# Substitutions in a nanobody designed against an LPD11 domain-containing protein

The target is a bacterial LPD11 domain-containing protein.

Target sequence: MLTKKQNIELGRFALDIESHDEQFKYMLLNRLQTDCKYYLGYGNGNERRLWGETVEMHIEYMYIIYDSLKIKPEWLTEQQIKVYSDLMLQIKNDKNF

Starting nanobody, numbered sequentially: EVQLVESGGGLVQAGESLRLSCAASGSISRMPYIGWYRQPPGKQREGVAAIFRLGSTNYAESVKGRFAISKANAKNTVYLQMNSLRPEDTAVYYCKVLHDSDYYWGQGTQVTVSS

This is the structural model for those sequences.
């Protein structure tokens, strides 16, 4: 569940992404994917290591950046983002119960 | 390409409610960002509310607790429930989506709140 601060920052990010160049978007998306892999593996579900601060915010950022790119990267698909989302949310839900 | 059509605007008294709809010509389930904006008379367009792909929401401070954004993916429609309306909510309301690297806007619907 996103906090008030996280929701505000996500809203600002969604508005600001129009102004960012493509190089920034690719670099950040690569960082976001790397953080997903860490969270699911060696990071053992540690949300504090996510650039997005929580699983939900992190995945929302990924979808926004991915969709905003005119040329999608060869190293990440929308289906992979969905897989990250499903797995990461499952781990988070398991920890809360 | 996405076409957006807002509806549900009108003239109401202060304290009353309205529900705006934004009907999209295609699927909204994958859209990472859907927002409501408004342009008050003589002012710049400003953000009002947003809903993101996983269902996270965001609101302008001036409407928190009074407005609620929601979506019905099966109907390709986004809603803005506006409660406890005030004269300062008077504006043309627009929806905006991010889809396939482009932003799309609707034509707008007028909301007028009288004292």
């Amino acid at each position: 569940m996103l906090t008030k601060k996280q929701n505000i920052e996500l809203g600002r990010f969604a508005l600001d992404i129009e102004s960012h160049d493509e190089q920034f978007k690719y670099m950040l998306l690569n960082r976001l994917q790397t953080d997903c892999k860490y969270y699911l593996g060696y990071g053992n579900g540690n949300e504090r290591r996510l650039w997005g601060e929580t699983v939900e915010m992190h995945i929302e950022y990924m979808y926004i950046i991915y969709d905003s790119l005119k040329i999608k990267p060869e190293w990440l698909t929308e289906q992979q983002i969905k897989v990250y989302s499903d797995l990461m949310l499952q781990i988070k839900n398991d920890k809360n119960f | 390409e996405v076409q957006l059509v807002e509806s549900g605007g009108g003239l109401v008294q202060a304290g009353e409610s309205l529900r705006l709809s934004c009907a999209a010509s295609g699927s909204i389930s994958r859209m990472p960002y859907i927002g409501w904006y408004r342009q008050p008379p003589g002012k710049q367009r400003e953000g009002v509310a947003a809903i993101f792909r996983l269902g996270s929401t965001n609101y302008a401070e001036s409407v928190k607790g009074r407005f609620a954004i929601s979506k019905a993916n099966a109907k390709n429609t986004v809603y803005l429930q506006m409660n406890s309306l005030r004269p300062e909510d008077t504006a043309v309301y627009y929806c905006k989506v991010l889809h396939d690297s482009d932003y799309y806007w609707g034509q707008g619907t007028q909301v007028t709140v009288s004292s």

All structures and binding effects described here were computed, not measured.

## 1. S101→F

The binder's S101, in CDR3, hydrogen-bonded through its backbone to the target's D67 and lay against S68 and K70. S101→F was expected to weaken binding greatly. The variant had no reliable bound pose, perhaps because a phenyl ring could not fit where the two backbones came so close.

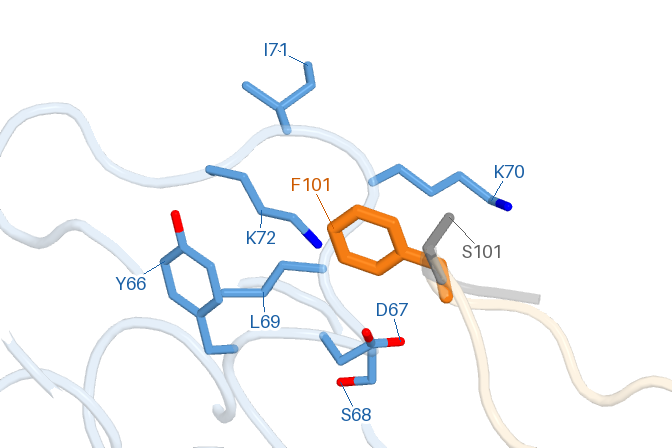
S101→F overlaid on the earlier pose near target D67, S68 and K70, with the old side chain gray, the new one orange and target residues blue. Each close-up shows one of several predicted models, with close polar atoms joined by dashes; the discussion ignores those that don't recur across predictions.

## 2. G55→Y and L98→M

The binder's G55, in CDR2, only grazed the target's E60, while L98, in CDR3, rested on target I64, D67 and S68. Incorporating G55→Y and L98→M reduced predicted affinity. Methionine kept leucine's partners and tyrosine still hardly reached E60, but salt bridges to the target's E18 and K70 disappeared. Replacing glycine may have strained the loop, though neither substitution was tested alone.

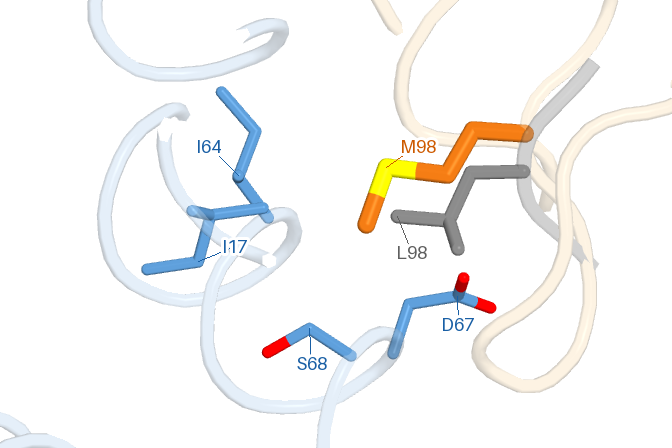
L98→M beside target I64, D67 and S68.

## 3. F52→L

The binder's F52, in CDR2, packed against the target's L10, E60 and I64. With F52→L, modelled binding stayed about level. Leucine retained E60 and I64 and exchanged L10 for A14, suggesting that this largely nonpolar patch did not require an aromatic ring. The starting design remained the running best.

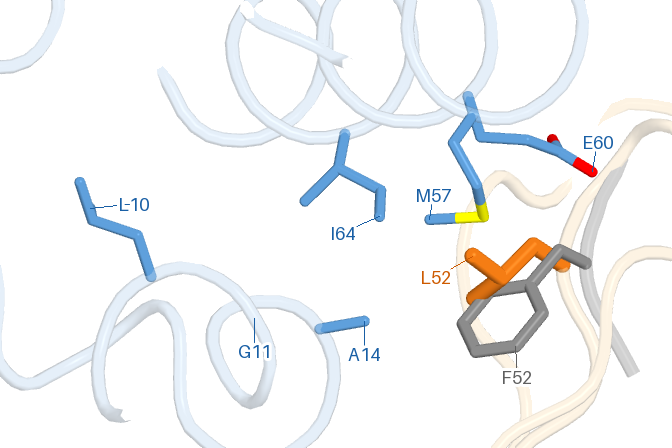
F52→L among target L10, A14, E60 and I64.

## 4. Y33→F and T57→V

The binder's Y33, in CDR1, sat on the target's A14, and T57, in CDR2, had no consistent partner. Y33→F with T57→V left predicted affinity much as it was, and neither was kept. F33 still met A14, so the hydroxyl seemed dispensable. The backbone of V57 bonded to target N7, perhaps offsetting the binder's lost K96 salt bridge and reduced L98 packing.

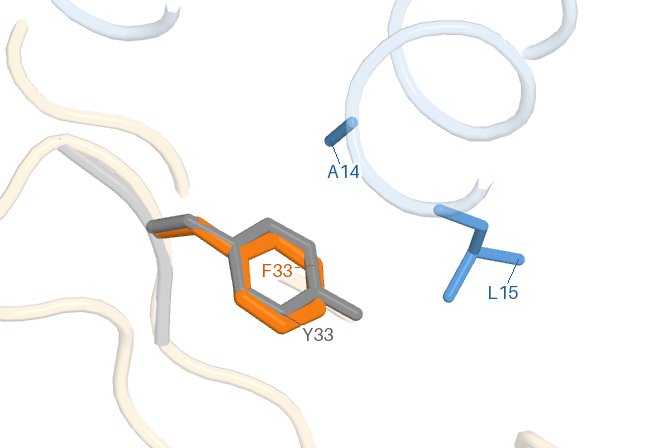
Y33→F beside target A14 and L15.

## 5. P32→V and Y103→I

The binder's P32, in CDR1, nestled against the target's Y63, I64 and D67. Its Y103, in CDR3, hydrogen-bonded to the backbone of target A14 and leaned on E18. Together, P32→V and Y103→I were expected to weaken binding sharply. Valine preserved proline's contacts, but isoleucine found no stable partner. The shorter reach at 103 was a plausible cause, as was the loss of proline's rigidity.

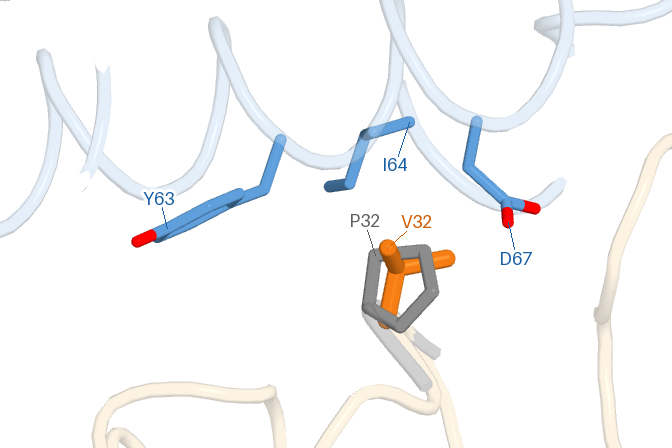
P32→V against target Y63, I64 and D67.

## 6. Y103→N

Here the binder's Y103, which spanned the target's A14 and E18, was replaced alone. Incorporating Y103→N lowered computed affinity. Asparagine scarcely reached E18, the bond to A14 was gone, and the binder's L98 came away from the target. A short side chain apparently could not hold this edge of the interface.

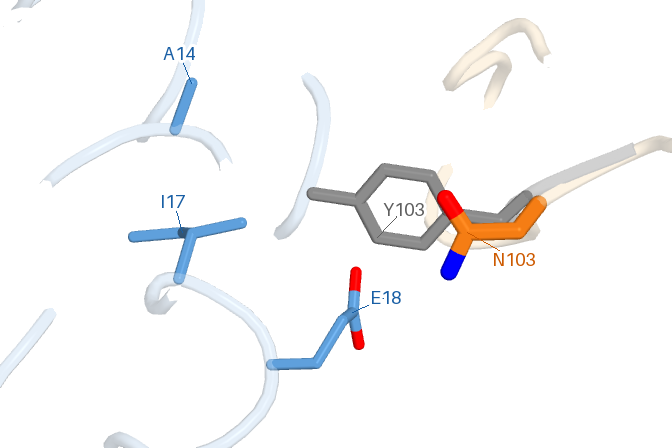
Y103→N near target A14, I17 and E18.

## 7. R53→H

The binder's R53, in CDR2, formed a salt bridge with the target's E78, lay along Y63 and bonded through its backbone to E60. With R53→H, predicted binding fell steeply. Histidine kept the E60 and Y63 contacts but lost E78, and several contacts elsewhere shifted. Being shorter and mostly uncharged, it was probably a poor partner for that carboxylate.

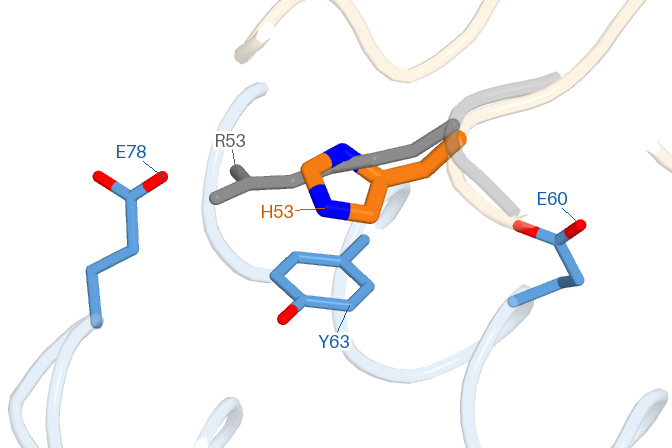
R53→H with target E60, Y63 and E78.

## 8. D102→N and Y103→R

In CDR3, the binder's D102 paired with the target's K70, and Y103 contacted target A14 and E18. D102→N with Y103→R left modelled affinity essentially unchanged, and the running best stood. N102 let go of K70, while R103 packed against E18 and formed a salt bridge with it, as the binder's K96 lost its own. Arginine plausibly supplied the reach that isoleucine and asparagine lacked, though opposing effects may have cancelled.

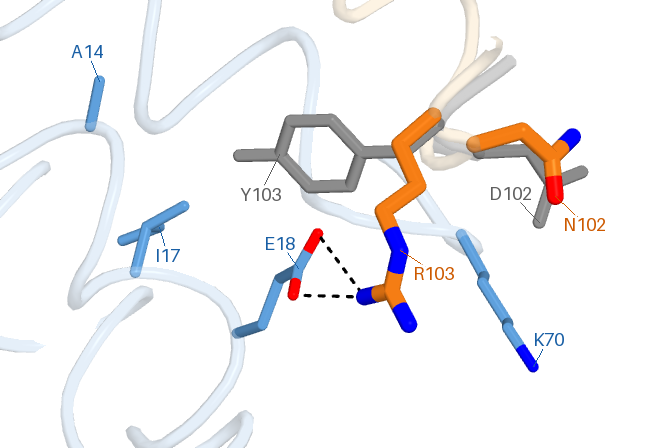
D102→N and Y103→R near target A14, E18 and K70.

## 9. F52→W and L54→Y

In CDR2, the binder's F52 covered target L10, E60 and I64. Its L54 packed against target I59, E60 and Y63, with a backbone hydrogen bond to E60. F52→W and L54→Y together were expected to weaken binding severely. No convincing complex emerged; enlarging both side chains may have crowded the loop off the helix.

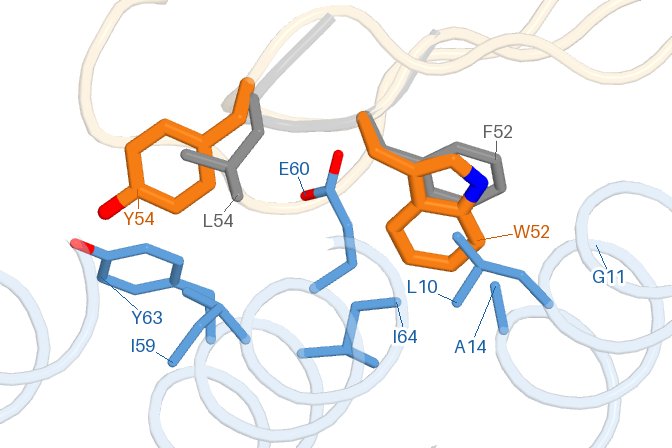
F52→W and L54→Y overlaid on the earlier pose near target L10, I59, E60, Y63 and I64.

## 10. N58→D

The binder's N58, in CDR2, just brushed the target's G11. Incorporating N58→D cut predicted affinity substantially. Aspartate touched target N7 and I8 and hydrogen-bonded to the backbone of L10, while the binder's K96 salt bridge and some L98 packing were lost. The new contacts did not explain the drop, but partly burying a charge near target E9 may have been costly.

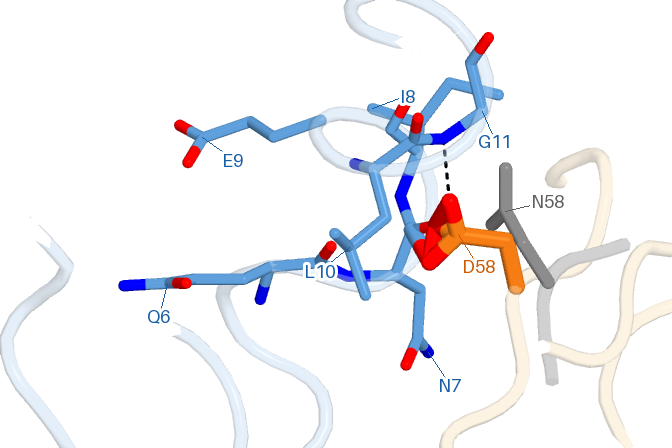
N58→D beside target N7, I8, E9, L10 and G11.

## 11. Y33→V

The binder's Y33 had packed against the target's A14, as phenylalanine had in variant 4. With Y33→V, computed binding went up, and this variant became the running best. Valine contacted target L15 and I64. A compact, branched side chain probably fitted between these hydrophobic residues better than a ring did, letting the binder settle against both helices.

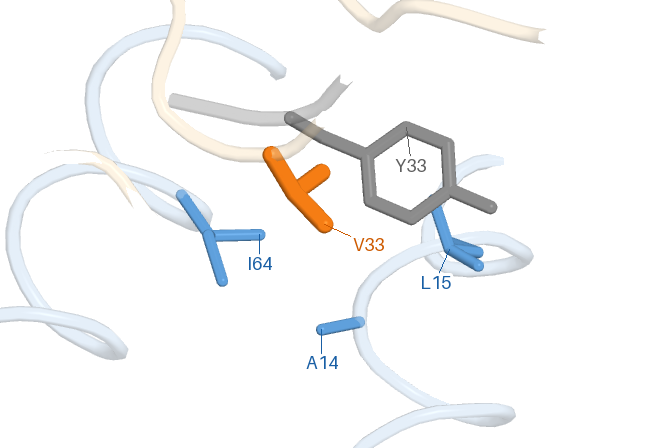
Y33→V among target A14, L15 and I64.

## 12. P32→W and D100→E

In the running best, now carrying V33, the binder's P32 sat against target Y63, I64 and D67, and the backbone of D100, in CDR3, bonded to D67. P32→W with D100→E greatly weakened predicted affinity. The variant could not be placed with confidence. An indole in proline's snug site was the likelier problem, although this pair could not establish that.

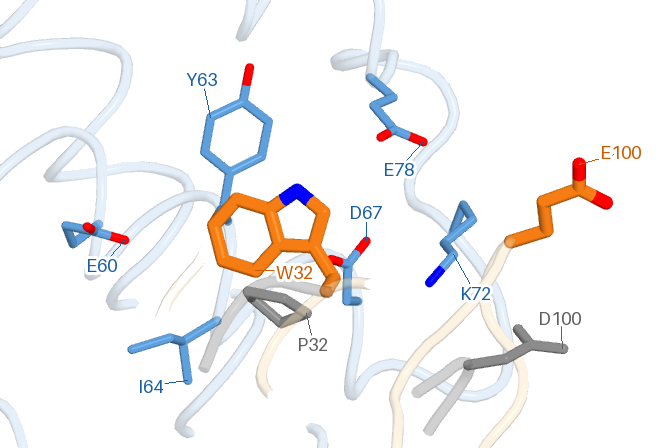
P32→W and D100→E near target Y63, I64 and D67.

## 13. L54→S

The binder's L54 now packed against the target's I59 and E60, retaining its backbone bond to E60. L54→S was expected to weaken binding drastically. No dependable pose remained. Serine could in principle make the same backbone bond, so the leucine's hydrophobic packing was probably what mattered.

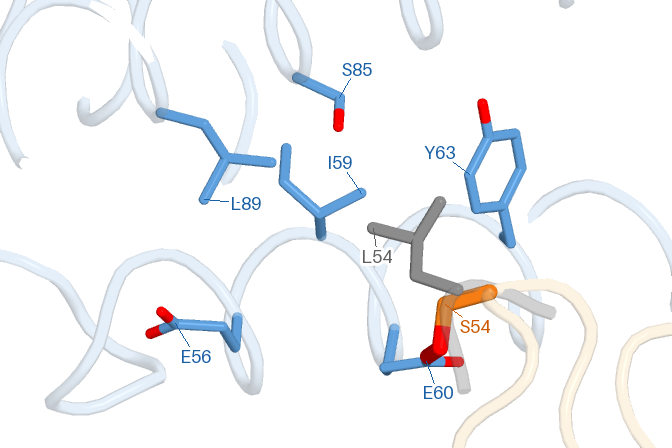
L54→S near target E56, I59, E60 and Y63.

## 14. S56→R and Y103→F

The binder's S56, in CDR2, held the target's E60 through backbone and side-chain hydrogen bonds. Its Y103 bonded to the backbone of target A14 and I17 and packed against L15, I17 and E18. Incorporating S56→R and Y103→F markedly reduced modelled affinity.

Arginine hardly touched E60 despite its complementary charge, and the binder's G55 lost its bond there too. F103 stayed on I17 and E18 without hydrogen bonding. Disrupting the close fit around E60 seemed a likely cause, but the missing tyrosine hydroxyl could have contributed.

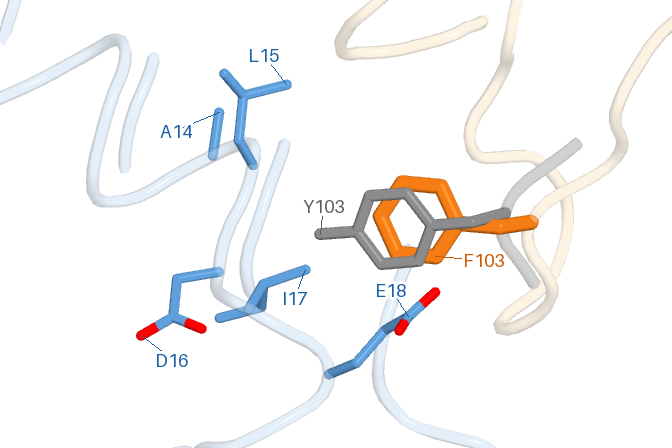
Y103→F beside target A14, L15, I17 and E18.

## 15. L54→Y

The binder's L54, lying on target I59 and E60, was changed to tyrosine, this time with F52 intact. With L54→Y, predicted binding dropped heavily. Again there was no credible pose, so this substitution could have sufficed to explain variant 9. With serine also disfavored, the site appeared to need a nonpolar side chain of about leucine's size.

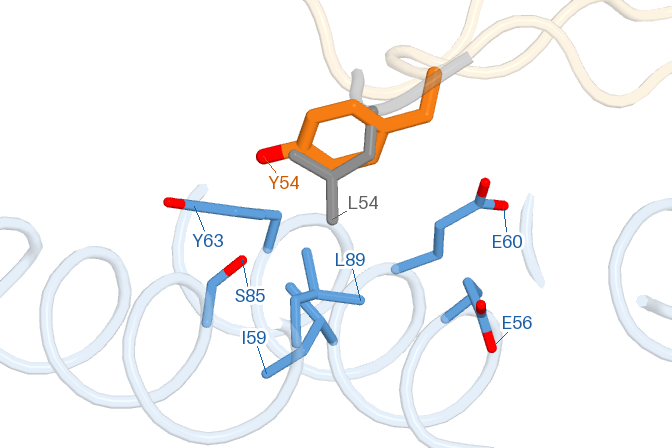
L54→Y near target E56, I59, E60 and Y63.

## 16. F52→L and N58→F

The binder's F52 now contacted the target's A14, M57, E60 and I64, while N58 skimmed target I8 and G11. F52→L with N58→F improved computed affinity, and both joined V33 in the running best.

L52 packed against target L10, A14, E60 and I64, F58 lay on G11, and the binder's A50 reached L15, although some contacts with E60 were lost. Glycine leaves an open patch on a helix that a flat ring can cover, which may explain the gain. F52→L had been neutral alone, but that was before V33, so the credit could not go to F58 with certainty.

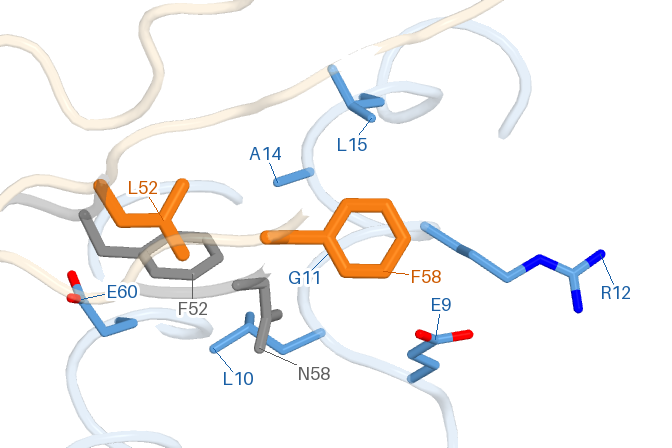
F52→L and N58→F near target L10, G11, A14 and E60.

## 17. K96→R

The binder's K96, at the base of CDR3, formed a salt bridge with the target's E18. K96→R was expected to leave binding about the same, and it was not adopted. Arginine kept the bridge and added a hydrogen bond to the backbone of target L15. Either cation seemed adequate.

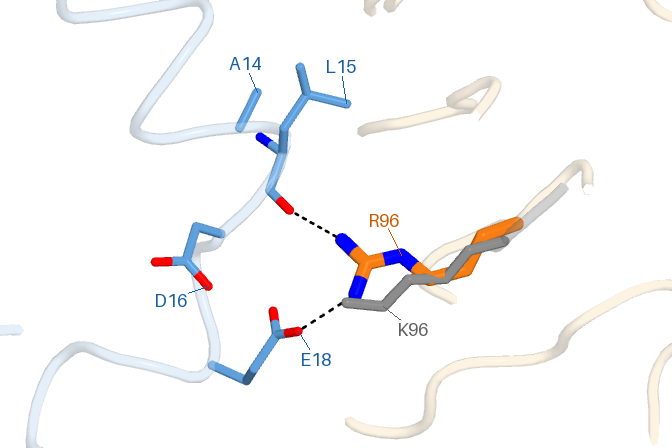
K96→R beside target L15 and E18.

## 18. D100→E

The binder's D100 hydrogen-bonded to the target's D67 through its backbone. Incorporating D100→E did not appreciably alter predicted affinity, and the running best was retained. Glutamate made the same bond, presumably because it did not depend on side-chain length. This pointed further to P32→W as the trouble in variant 12.

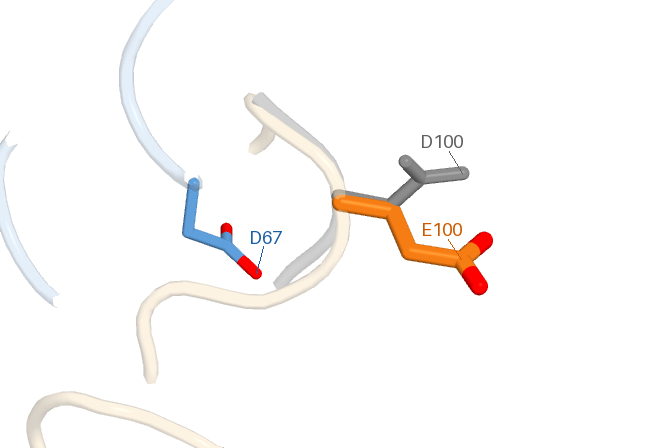
D100→E beside target D67.

## The final design

The best design overall was variant 16, carrying Y33→V, F52→L and N58→F. It had a confidently modelled interface and was predicted to bind better than the starting nanobody.

Final sequence: EVQLVESGGGLVQAGESLRLSCAASGSISRMPVIGWYRQPPGKQREGVAAILRLGSTFYAESVKGRFAISKANAKNTVYLQMNSLRPEDTAVYYCKVLHDSDYYWGQGTQVTVSS

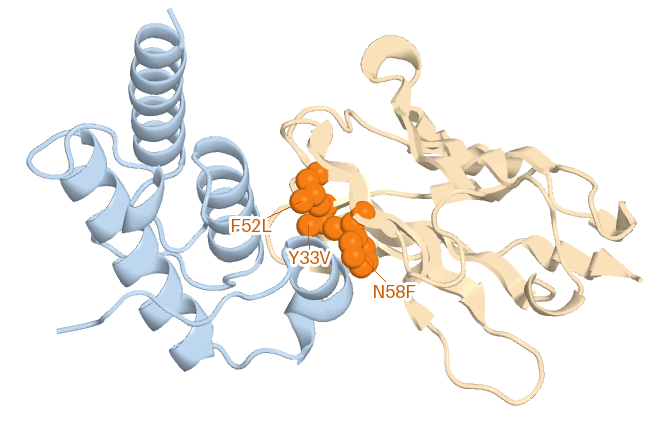
The final complex, with the target pale blue, the binder pale orange and side chains that differ from the start as orange spheres.

## What this target wants from a binder

The predictions favored compact nonpolar side chains against the target's L10, A14, L15 and I64: valine at binder position 33 and leucine or phenylalanine at 52. Leucine at 52 went best with phenylalanine at 58, covering target G11. Binder L54, against target I59 and E60, tolerated neither serine nor tyrosine. Proline remained the safest choice at binder position 32, though it was only replaced alongside other changes.

Around that core, the models favored binder R53 reaching target E78, lysine or arginine at 96 facing E18, and a long side chain at 103, either tyrosine or possibly arginine. Small serines at binder positions 56 and 101 suited the close hydrogen bonding to target E60 and D67, while position 100 accepted either acidic residue.

The predictions argued against bulk at binder position 101 and probably at 32 and 56, against histidine at 53, against aspartate at 58, and against a short side chain at 103.